What does a small antibody domain need in order to grip a bacterial signalling protein? The target is an anti-sigma factor antagonist from Pseudomonadota, and the sequence here may be one domain of it. Proteins of this family help control transcription by binding anti-sigma factors. The binder is a nanobody, a single antibody domain that makes most of its contacts through three loops, CDR1 to CDR3.

The structures are computed models, and every effect described comes from comparing how a structure prediction model scores the interfaces; nothing was measured.

Target sequence: MSVSIHTQTQGQIAKIKLKGRFNFSAHREFRDAYTSALTDAQVKSFEIDMQDVDYIDSSALGMLLLLKERADAERKEIQIVRCSPVVLDVFKVANFKNLFKIS

Starting nanobody, the first baseline: QVQLQESGGGLVQAGGSLRLSCAASGSISGALMVGWYRQAPGKLRELVAAIHIGGLIFYADSVKGRFTISRDNAKNTVYLQMNSLKAEDTAVYYCNAFYNYNGRVRGYWGQGTQVTVSS

Here is the predicted structure of the unmutated complex.
Amino acid sequence: MSVSIHTQTQGQIAKIKLKGRFNFSAHREFRDAYTSALTDAQVKSFEIDMQDVDYIDSSALGMLLLLKERADAERKEIQIVRCSPVVLDVFKVANFKNLFKIS
Amino acid sequence: QVQLQESGGGLVQAGGSLRLSCAASGSISGALMVGWYRQAPGKLRELVAAIHIGGLIFYADSVKGRFTISRDNAKNTVYLQMNSLKAEDTAVYYCNAFYNYNGRVRGYWGQGTQVTVSS
Repeated sequence: MSVSIHTQTQGQIAKIKLKGRFNFSAHREFRDAYTSALTDAQVKSFEIDMQDVDYIDSSALGMLLLLKERADAERKEIQIVRCSPVVLDVFKVANFKNLFKIS
Repeated sequence: QVQLQESGGGLVQAGGSLRLSCAASGSISGALMVGWYRQAPGKLRELVAAIHIGGLIFYADSVKGRFTISRDNAKNTVYLQMNSLKAEDTAVYYCNAFYNYNGRVRGYWGQGTQVTVSS
């Protein structure tokens, strides 16, 4: 099954909470979740909460890289929080620690 | 800056094969991700296949078992072998690479090569 996505803006932070399997089937929903915040001048950063993500694959890495490129163009930071050990291992292999604030 | 140039597209019968090549003007061995996207008329550009710096390889579900991505780092070239082509594979195919420049991601795109699958 695909991921479910909940979004909320708190102050200058666009918060995106992902639940379930973060793979390519989530591509449209993930893009839709961040698109308005990306161009919103009051939003300075994204927080992507992965506490409830139990699966991530290389297609999701591509989606995150695309978001990162777009956020860099708008000078917005991205933090990824509450990753499981499995997700953290994938991010380590992908060398993502130098691109995202991961905690 | 990196320039990417696709070749190998064309018209092919359903069930046939094509091999796409993407020549990079610079090194691809340090890229975060190299890959192929495609865009059919009236549709959004979608990721088809990618190789990540750590060796992870992705295929879209619609192409698994039919397409193979590979690269030759010495030639700075990325390949997409496309077998058992279907009409729904008709699209412009774009080569892409993402790089890390001190924490900032930059993506480079080729101009695209048309693949047309006739039935």

Residues are numbered sequentially along each chain. The target's site is largely helical. One stretch runs from Ser58 to Asp72, with leucines at 61, 65 and 66 and charged residues at Lys68, Glu69 and Asp72. Around it lie Phe24, His27 and Arg28 on one side, and Val93, Ala94 and Leu99 on another. It is a surface of greasy patches with polar and charged edges.

## Valine 105 to threonine

What happens when valine 105, in CDR3, becomes threonine? In the baseline, Val105 packs against the target's Lys68, Glu69 and Leu99, and its backbone hydrogen-bonds to Asp72.

Result: the substitution is predicted to be harmful, and the baseline stays. The model does not settle on a placement for Thr105, so its contacts are unknown. A likely reason is polarity: threonine is close to valine in size but brings a hydroxyl to a spot that includes greasy Leu99.

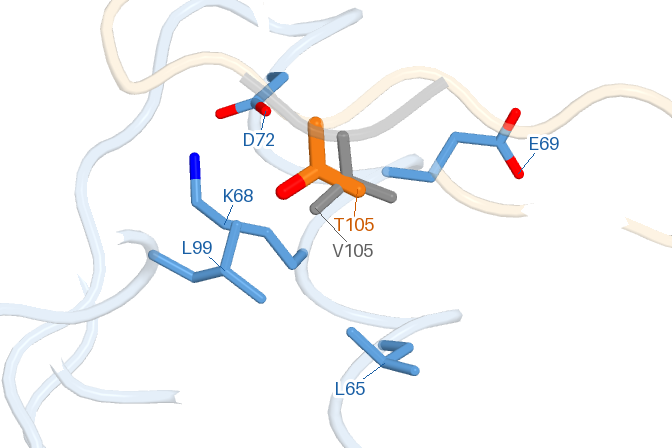
Valine 105 to threonine, with the old side chain in gray, the new one in orange and target residues Leu65, Lys68, Glu69, Asp72 and Leu99 in blue. Dashes in these pictures mark polar contacts in a single prediction; some don't hold up in repeat predictions, and the text doesn't count them.

## Phenylalanine 98 to threonine

Can a small polar side chain stand in for phenylalanine 98 in CDR3? The ring of Phe98 lies on the target's Leu65 and Leu66 and reaches Glu69.

Result: this variant is less likely to bind, by the model, and is not carried forward. Thr98 has no reliable modelled position. Threonine is smaller and more polar than phenylalanine, so it probably covers the two leucines poorly.

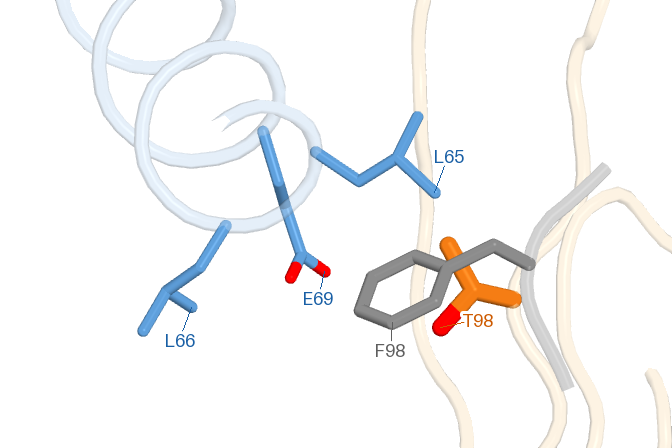
Phenylalanine 98 to threonine, beside target residues Leu65, Leu66 and Glu69.

## Leucine 32 to valine

How much does one carbon matter at leucine 32, in CDR1? Leu32 packs on the target's Leu65 and Leu99.

Result: hardly at all. The substitution is computed to be harmless, with no real gain, so the baseline is kept. Val32 still touches Leu65 and Leu99, although His52 of the binder loses its packing on Ser58. Valine is also greasy, which probably explains why it serves about as well.

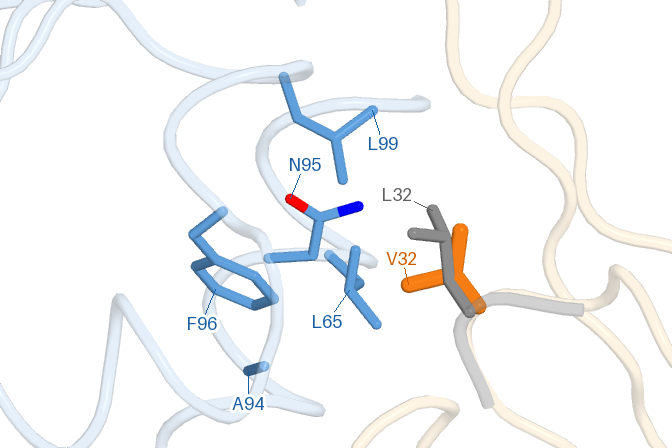
Leucine 32 to valine, near target residues Leu65, Ala94, Asn95, Phe96 and Leu99.

## Leucine 56 to phenylalanine, with phenylalanine 98 to isoleucine

What if a ring is added in CDR2 while another is removed from CDR3? Leu56 packs on the target's Ser58; Phe98 covers Leu65 and Leu66 and touches Glu69.

Result: the pair is computed to be unfavorable, and the baseline stands. Neither new side chain is placed with confidence. Losing the aromatic ring at 98 may contribute, but this variant alone cannot divide the blame.

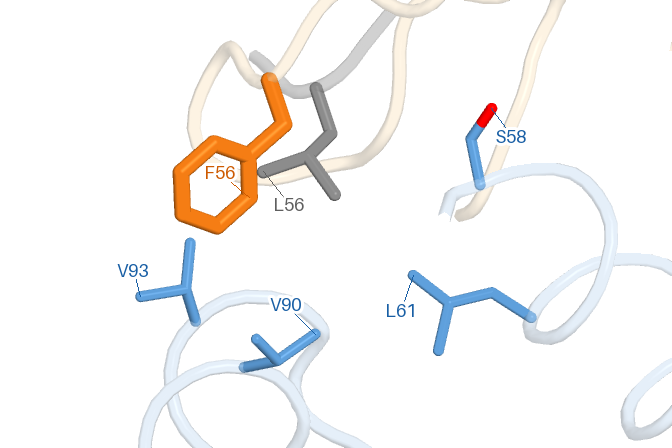
Leucine 56 to phenylalanine, near target residues Ser58, Leu61, Val90 and Val93.

## Leucine 32 to glutamate, with phenylalanine 58 to proline

Can CDR1 accept a negative charge while CDR2 gives up a ring? Leu32 sits on the target's Leu65 and Leu99, and Phe58 packs on Phe24, Ser58 and Ser59.

Result: the double variant is less likely to bind, by the model, and is dropped. Both new residues lack a dependable pose. A charge facing two leucines is a plausible problem, as is the loss of an aromatic side chain, but the two effects are not separated.

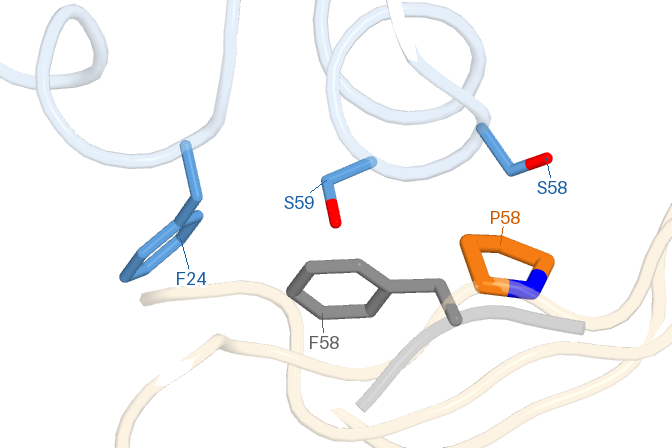
Phenylalanine 58 to proline, near target residues Phe24, Ser58 and Ser59.

## Glycine 54 to tryptophan

Is there room for the largest side chain at glycine 54, in CDR2? Gly54 makes only slight contact with the target's Val93.

Result: the substitution is predicted to be harmful, so glycine remains in the baseline. The model finds no trustworthy position for Trp54. Size is the likely trouble: a bulky ring system replaces a residue with no side chain at all, close to the target.

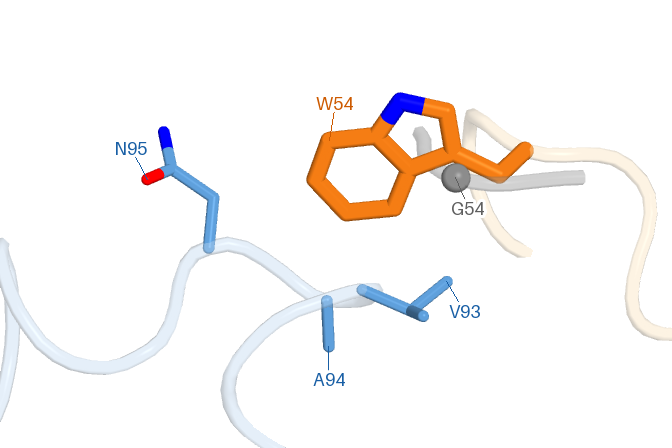
Glycine 54 to tryptophan, near target residues Val93, Ala94 and Asn95.

## Leucine 56 to isoleucine

Does it matter how a greasy side chain is branched? Leucine 56 packs on the target's Ser58, and isoleucine has the same atoms in a different arrangement.

Result: it seems to. The variant is computed to be unfavorable, and the baseline is unchanged. Ile56 has no clear modelled placement. Since size and greasiness barely change, shape is the remaining suspect, but the contacts do not show how.

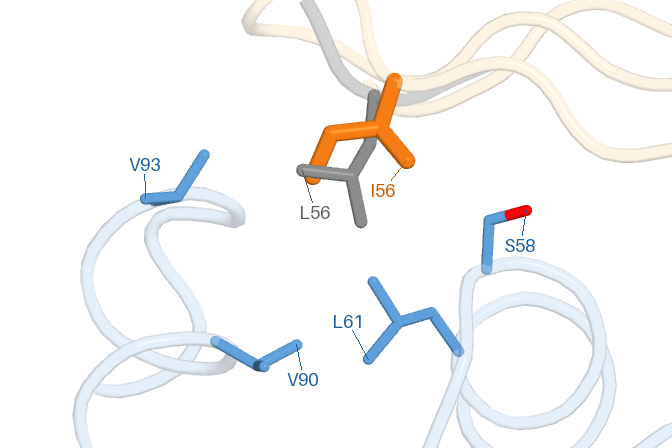
Leucine 56 to isoleucine, near target residues Ser58, Leu61, Val90 and Val93.

## Asparagine 100 to serine, with valine 105 to leucine

What follows from trimming one CDR3 residue and enlarging another? Asn100 packs on the target's Leu99. Val105 touches Lys68, Glu69 and Leu99, and its backbone hydrogen-bonds to Asp72.

Result: by the model, this pair is less likely to bind, and it goes no further. Neither replacement has a firm pose. Serine may cover Leu99 less well, or leucine may be too large, and the variant does not say which.

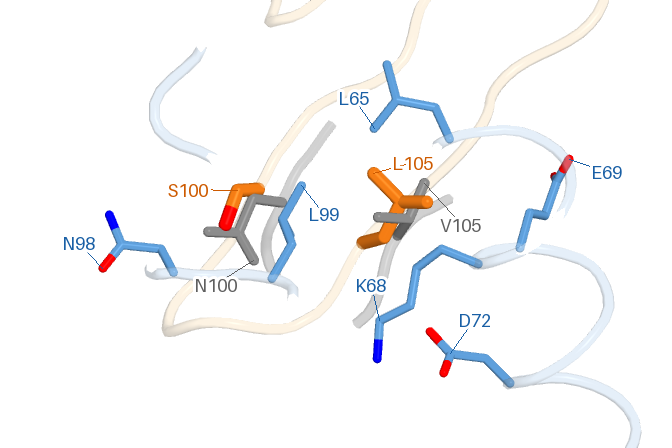
Valine 105 to leucine and asparagine 100 to serine, near target residues Leu65, Lys68, Glu69, Asp72, Asn98 and Leu99.

## Leucine 32 to proline, with phenylalanine 58 to arginine

Could a positive charge replace the ring at 58 while CDR1 takes a proline? Leu32 packs on the target's Leu65 and Leu99; Phe58 packs on Phe24, Ser58 and Ser59.

Result: the combination is predicted to be harmful, leaving the baseline as it was. The model is unsure where either new residue goes. Arginine lacks the aromatic surface of phenylalanine, a possible cause, but the proline may matter just as much.

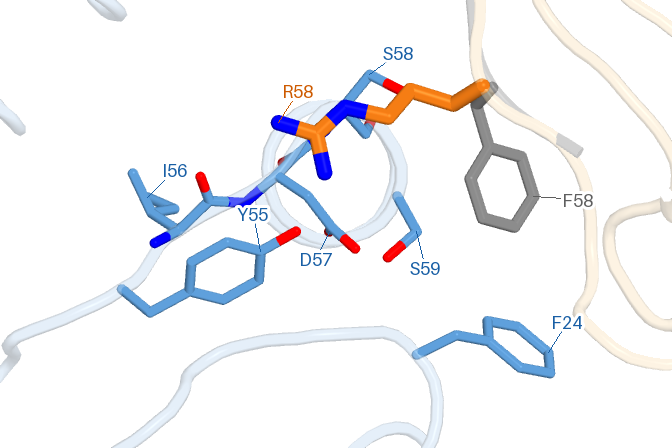
Phenylalanine 58 to arginine, with the variant laid onto the earlier design's pose, near target residues Phe24, Tyr55, Ile56, Asp57, Ser58 and Ser59.

## Phenylalanine 98 to isoleucine

Is greasiness enough at position 98, or does the ring count? Here the isoleucine seen earlier is tried alone, replacing a Phe98 that packs on the target's Leu65, Leu66 and Glu69.

Result: the substitution is computed to be unfavorable even by itself, and phenylalanine stays. Ile98 is not confidently placed. Isoleucine is greasy but smaller and not aromatic, which suggests that polarity is not the only concern here.

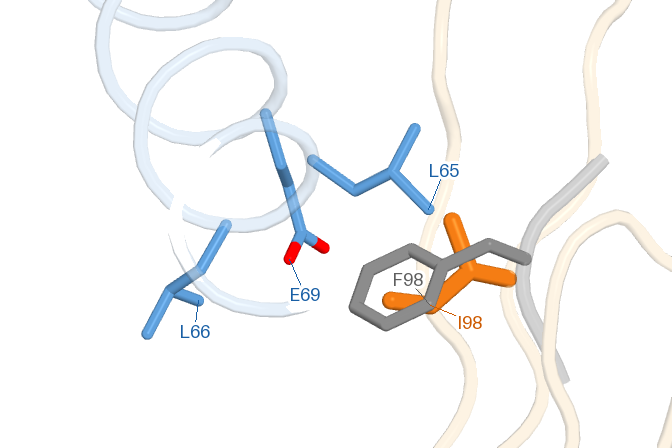
Phenylalanine 98 to isoleucine, near target residues Leu65, Leu66 and Glu69.

## Glycine 107 to serine

What can a single hydroxymethyl group do at glycine 107, late in CDR3? Gly107 hydrogen-bonds to the target's Glu69 through its backbone.

Result: the variant is predicted to be helpful, by a large margin, and becomes the new baseline. Ser107 keeps the backbone hydrogen bond and adds one from its side chain, also to Glu69. Phe58 loses its packing on Phe24. The likely gain is a small polar group meeting a charged partner.

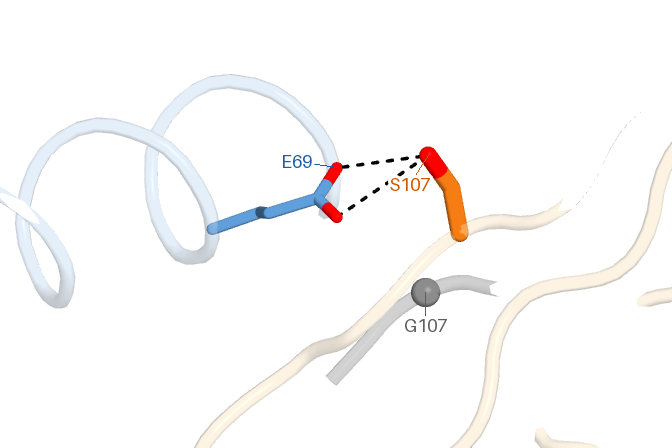
Glycine 107 to serine, beside target residue Glu69.

## Phenylalanine 98 to methionine

With Ser107 in place, can a long, flexible, greasy side chain replace phenylalanine 98? In this baseline Phe98 packs on the target's Leu65 and Leu66.

Result: the substitution is computed to be strongly unfavorable, and the baseline holds. Yet Met98 still packs on both leucines. Elsewhere, Ile57 gains a backbone hydrogen bond to Ser58 and Phe58 regains Phe24, while Leu47 loses Ser59. These contacts do not explain so large a drop; the missing aromatic ring is a reasonable guess.

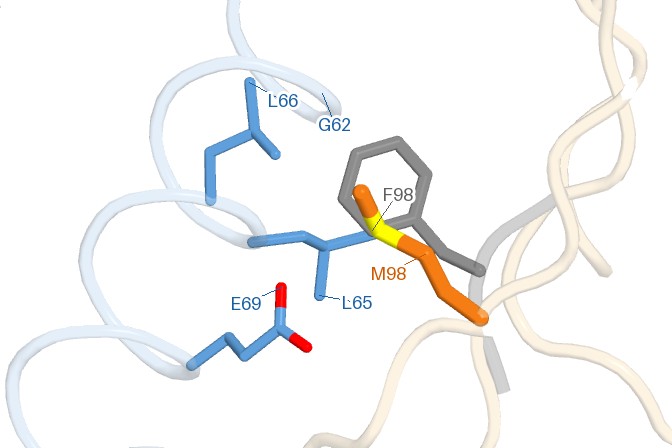
Phenylalanine 98 to methionine, near target residues Gly62, Leu65, Leu66 and Glu69.

## Phenylalanine 58 to tyrosine

What does one added hydroxyl do at position 58, in CDR2? Phe58 now packs on the target's Asp57 and Ser59.

Result: the variant is more likely to bind, by the model, and Tyr58 joins the baseline. Tyr58 packs on Ser59 but no longer on Asp57, and no new hydrogen bond appears, so the contacts do not account for the gain. Perhaps a ring with a polar group simply suits this polar neighborhood better.

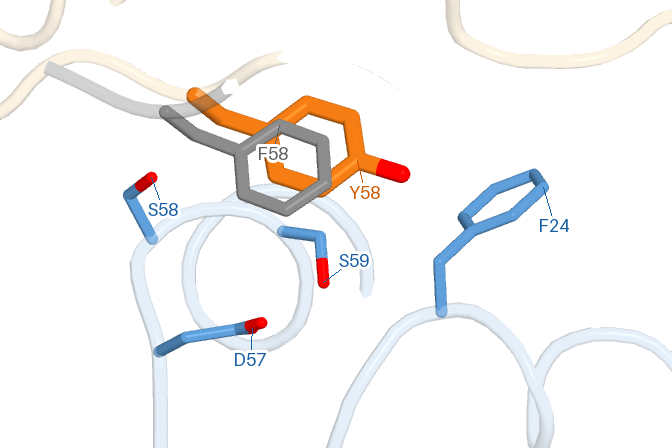
Phenylalanine 58 to tyrosine, near target residues Phe24, Asp57, Ser58 and Ser59.

## Valine 34 to threonine, with phenylalanine 98 to tyrosine

Does the same added hydroxyl matter at 98? Phe98 packs on the target's Leu65 and Leu66, while Val34, in CDR1, has no steady contact with the target.

Result: little changes. The pair is predicted to be harmless, and the baseline is retained. Tyr98 packs on the same two leucines, and Thr34 still has no lasting contact. Keeping an aromatic ring at 98 probably helps preserve the interface.

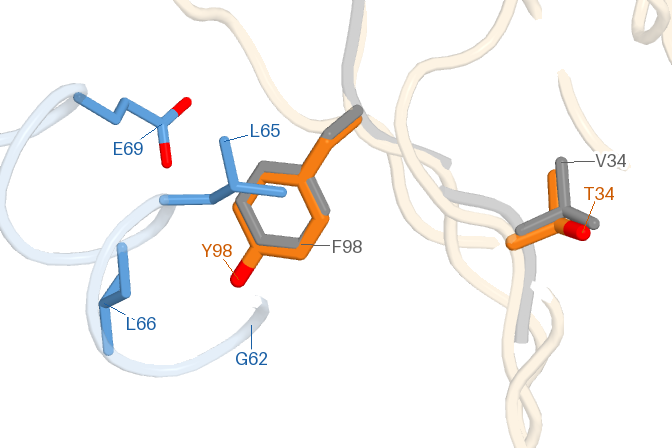
Phenylalanine 98 to tyrosine and valine 34 to threonine, near target residues Gly62, Leu65, Leu66 and Glu69.

## Leucine 56 to valine

Can leucine 56 be shortened? In the current baseline it packs on the target's Val93.

Result: the substitution is computed to be unfavorable, and leucine is kept. Val56 makes only a glancing contact with Val93. Its smaller side chain probably offers less greasy surface there.

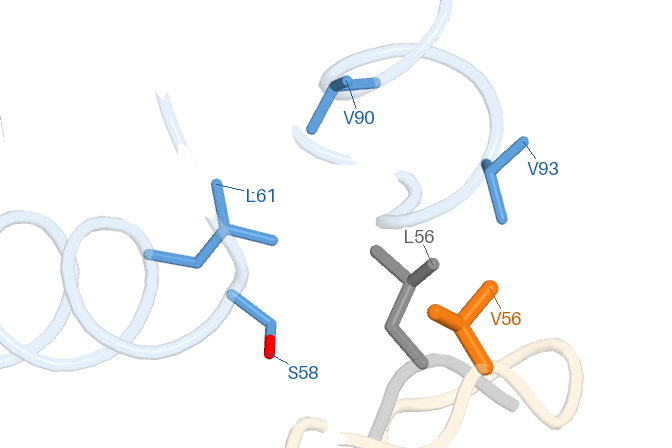
Leucine 56 to valine, near target residues Ser58, Leu61, Val90 and Val93.

## Leucine 56 to asparagine, with tyrosine 58 to tryptophan

What if CDR2 gains a larger ring at 58 and a polar residue at 56? Leu56 packs on the target's Val93, and Tyr58 on Ser59.

Result: together these substitutions are predicted to be helpful, and both enter the baseline. Asn56 only grazes Val93, while Trp58 packs on Asp57 and Ser58. Nearby, Leu44 gains His27, Glu46 gains Phe24, and Leu47 trades Phe24 for Ser58. In exchange, Leu32 loses Leu65 and His52 loses its hydrogen bond to the backbone of Ser58. Tryptophan's larger aromatic surface may drive the gain, but asparagine's share is unknown.

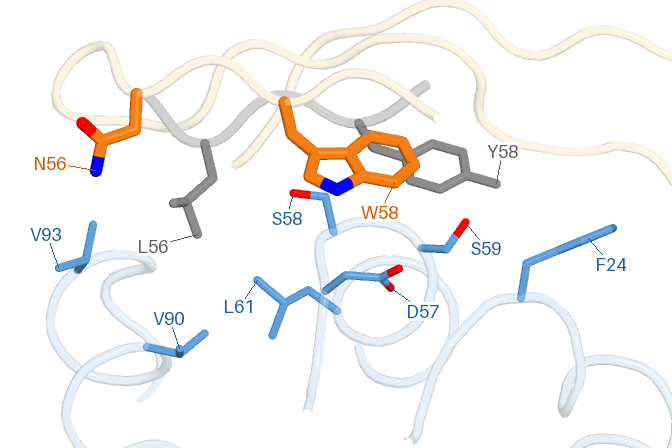
Tyrosine 58 to tryptophan and leucine 56 to asparagine, near target residues Phe24, Asp57, Ser58, Ser59, Leu61, Val90 and Val93.

## The best design

The last baseline is the best design overall. It carries Asn56, Trp58 and Ser107, and is predicted to bind far better than the start.

Final sequence: QVQLQESGGGLVQAGGSLRLSCAASGSISGALMVGWYRQAPGKLRELVAAIHIGGNIWYADSVKGRFTISRDNAKNTVYLQMNSLKAEDTAVYYCNAFYNYNGRVRSYWGQGTQVTVSS

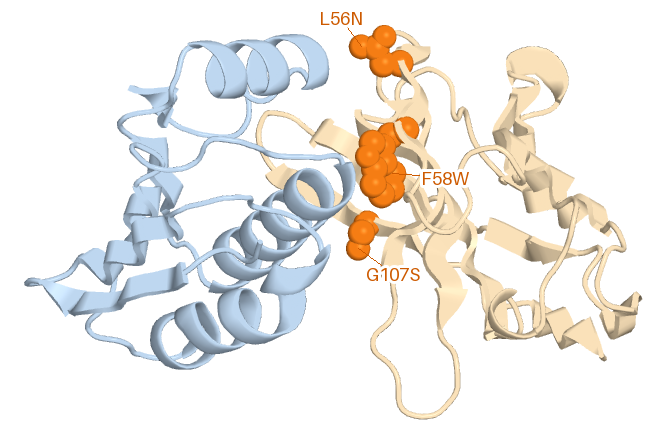
The whole final complex, with the target in pale blue, the binder in pale orange and the side chains that differ from the start as orange spheres.

## What this target wants from a binder

Which positions carry the interface? At 98, the predictions favor an aromatic side chain over the target's Leu65 and Leu66. Threonine, isoleucine and methionine all fare worse alone, while tyrosine, tested with a change at 34, holds level.

At 107, they favor serine, whose backbone and side chain both hydrogen-bond to Glu69. At 58, they favor a ring with some polar character beside Asp57, Ser58 and Ser59: tyrosine improves on phenylalanine, and tryptophan does well alongside Asn56. Proline and arginine appear only in losing pairs, so the case against them is weaker.

Position 56 is subtler. Isoleucine and valine each do worse than leucine, yet asparagine is accepted together with Trp58; whether it helps by itself is untested. At 105, valine is favored over threonine, while leucine was tried only with a change at 100. At 32, leucine and valine serve equally well against Leu99, and glutamate and proline remain doubtful.

What should be avoided? The predictions speak against bulk at glycine 54, and against giving up the aromatic ring at 98, even for another greasy side chain.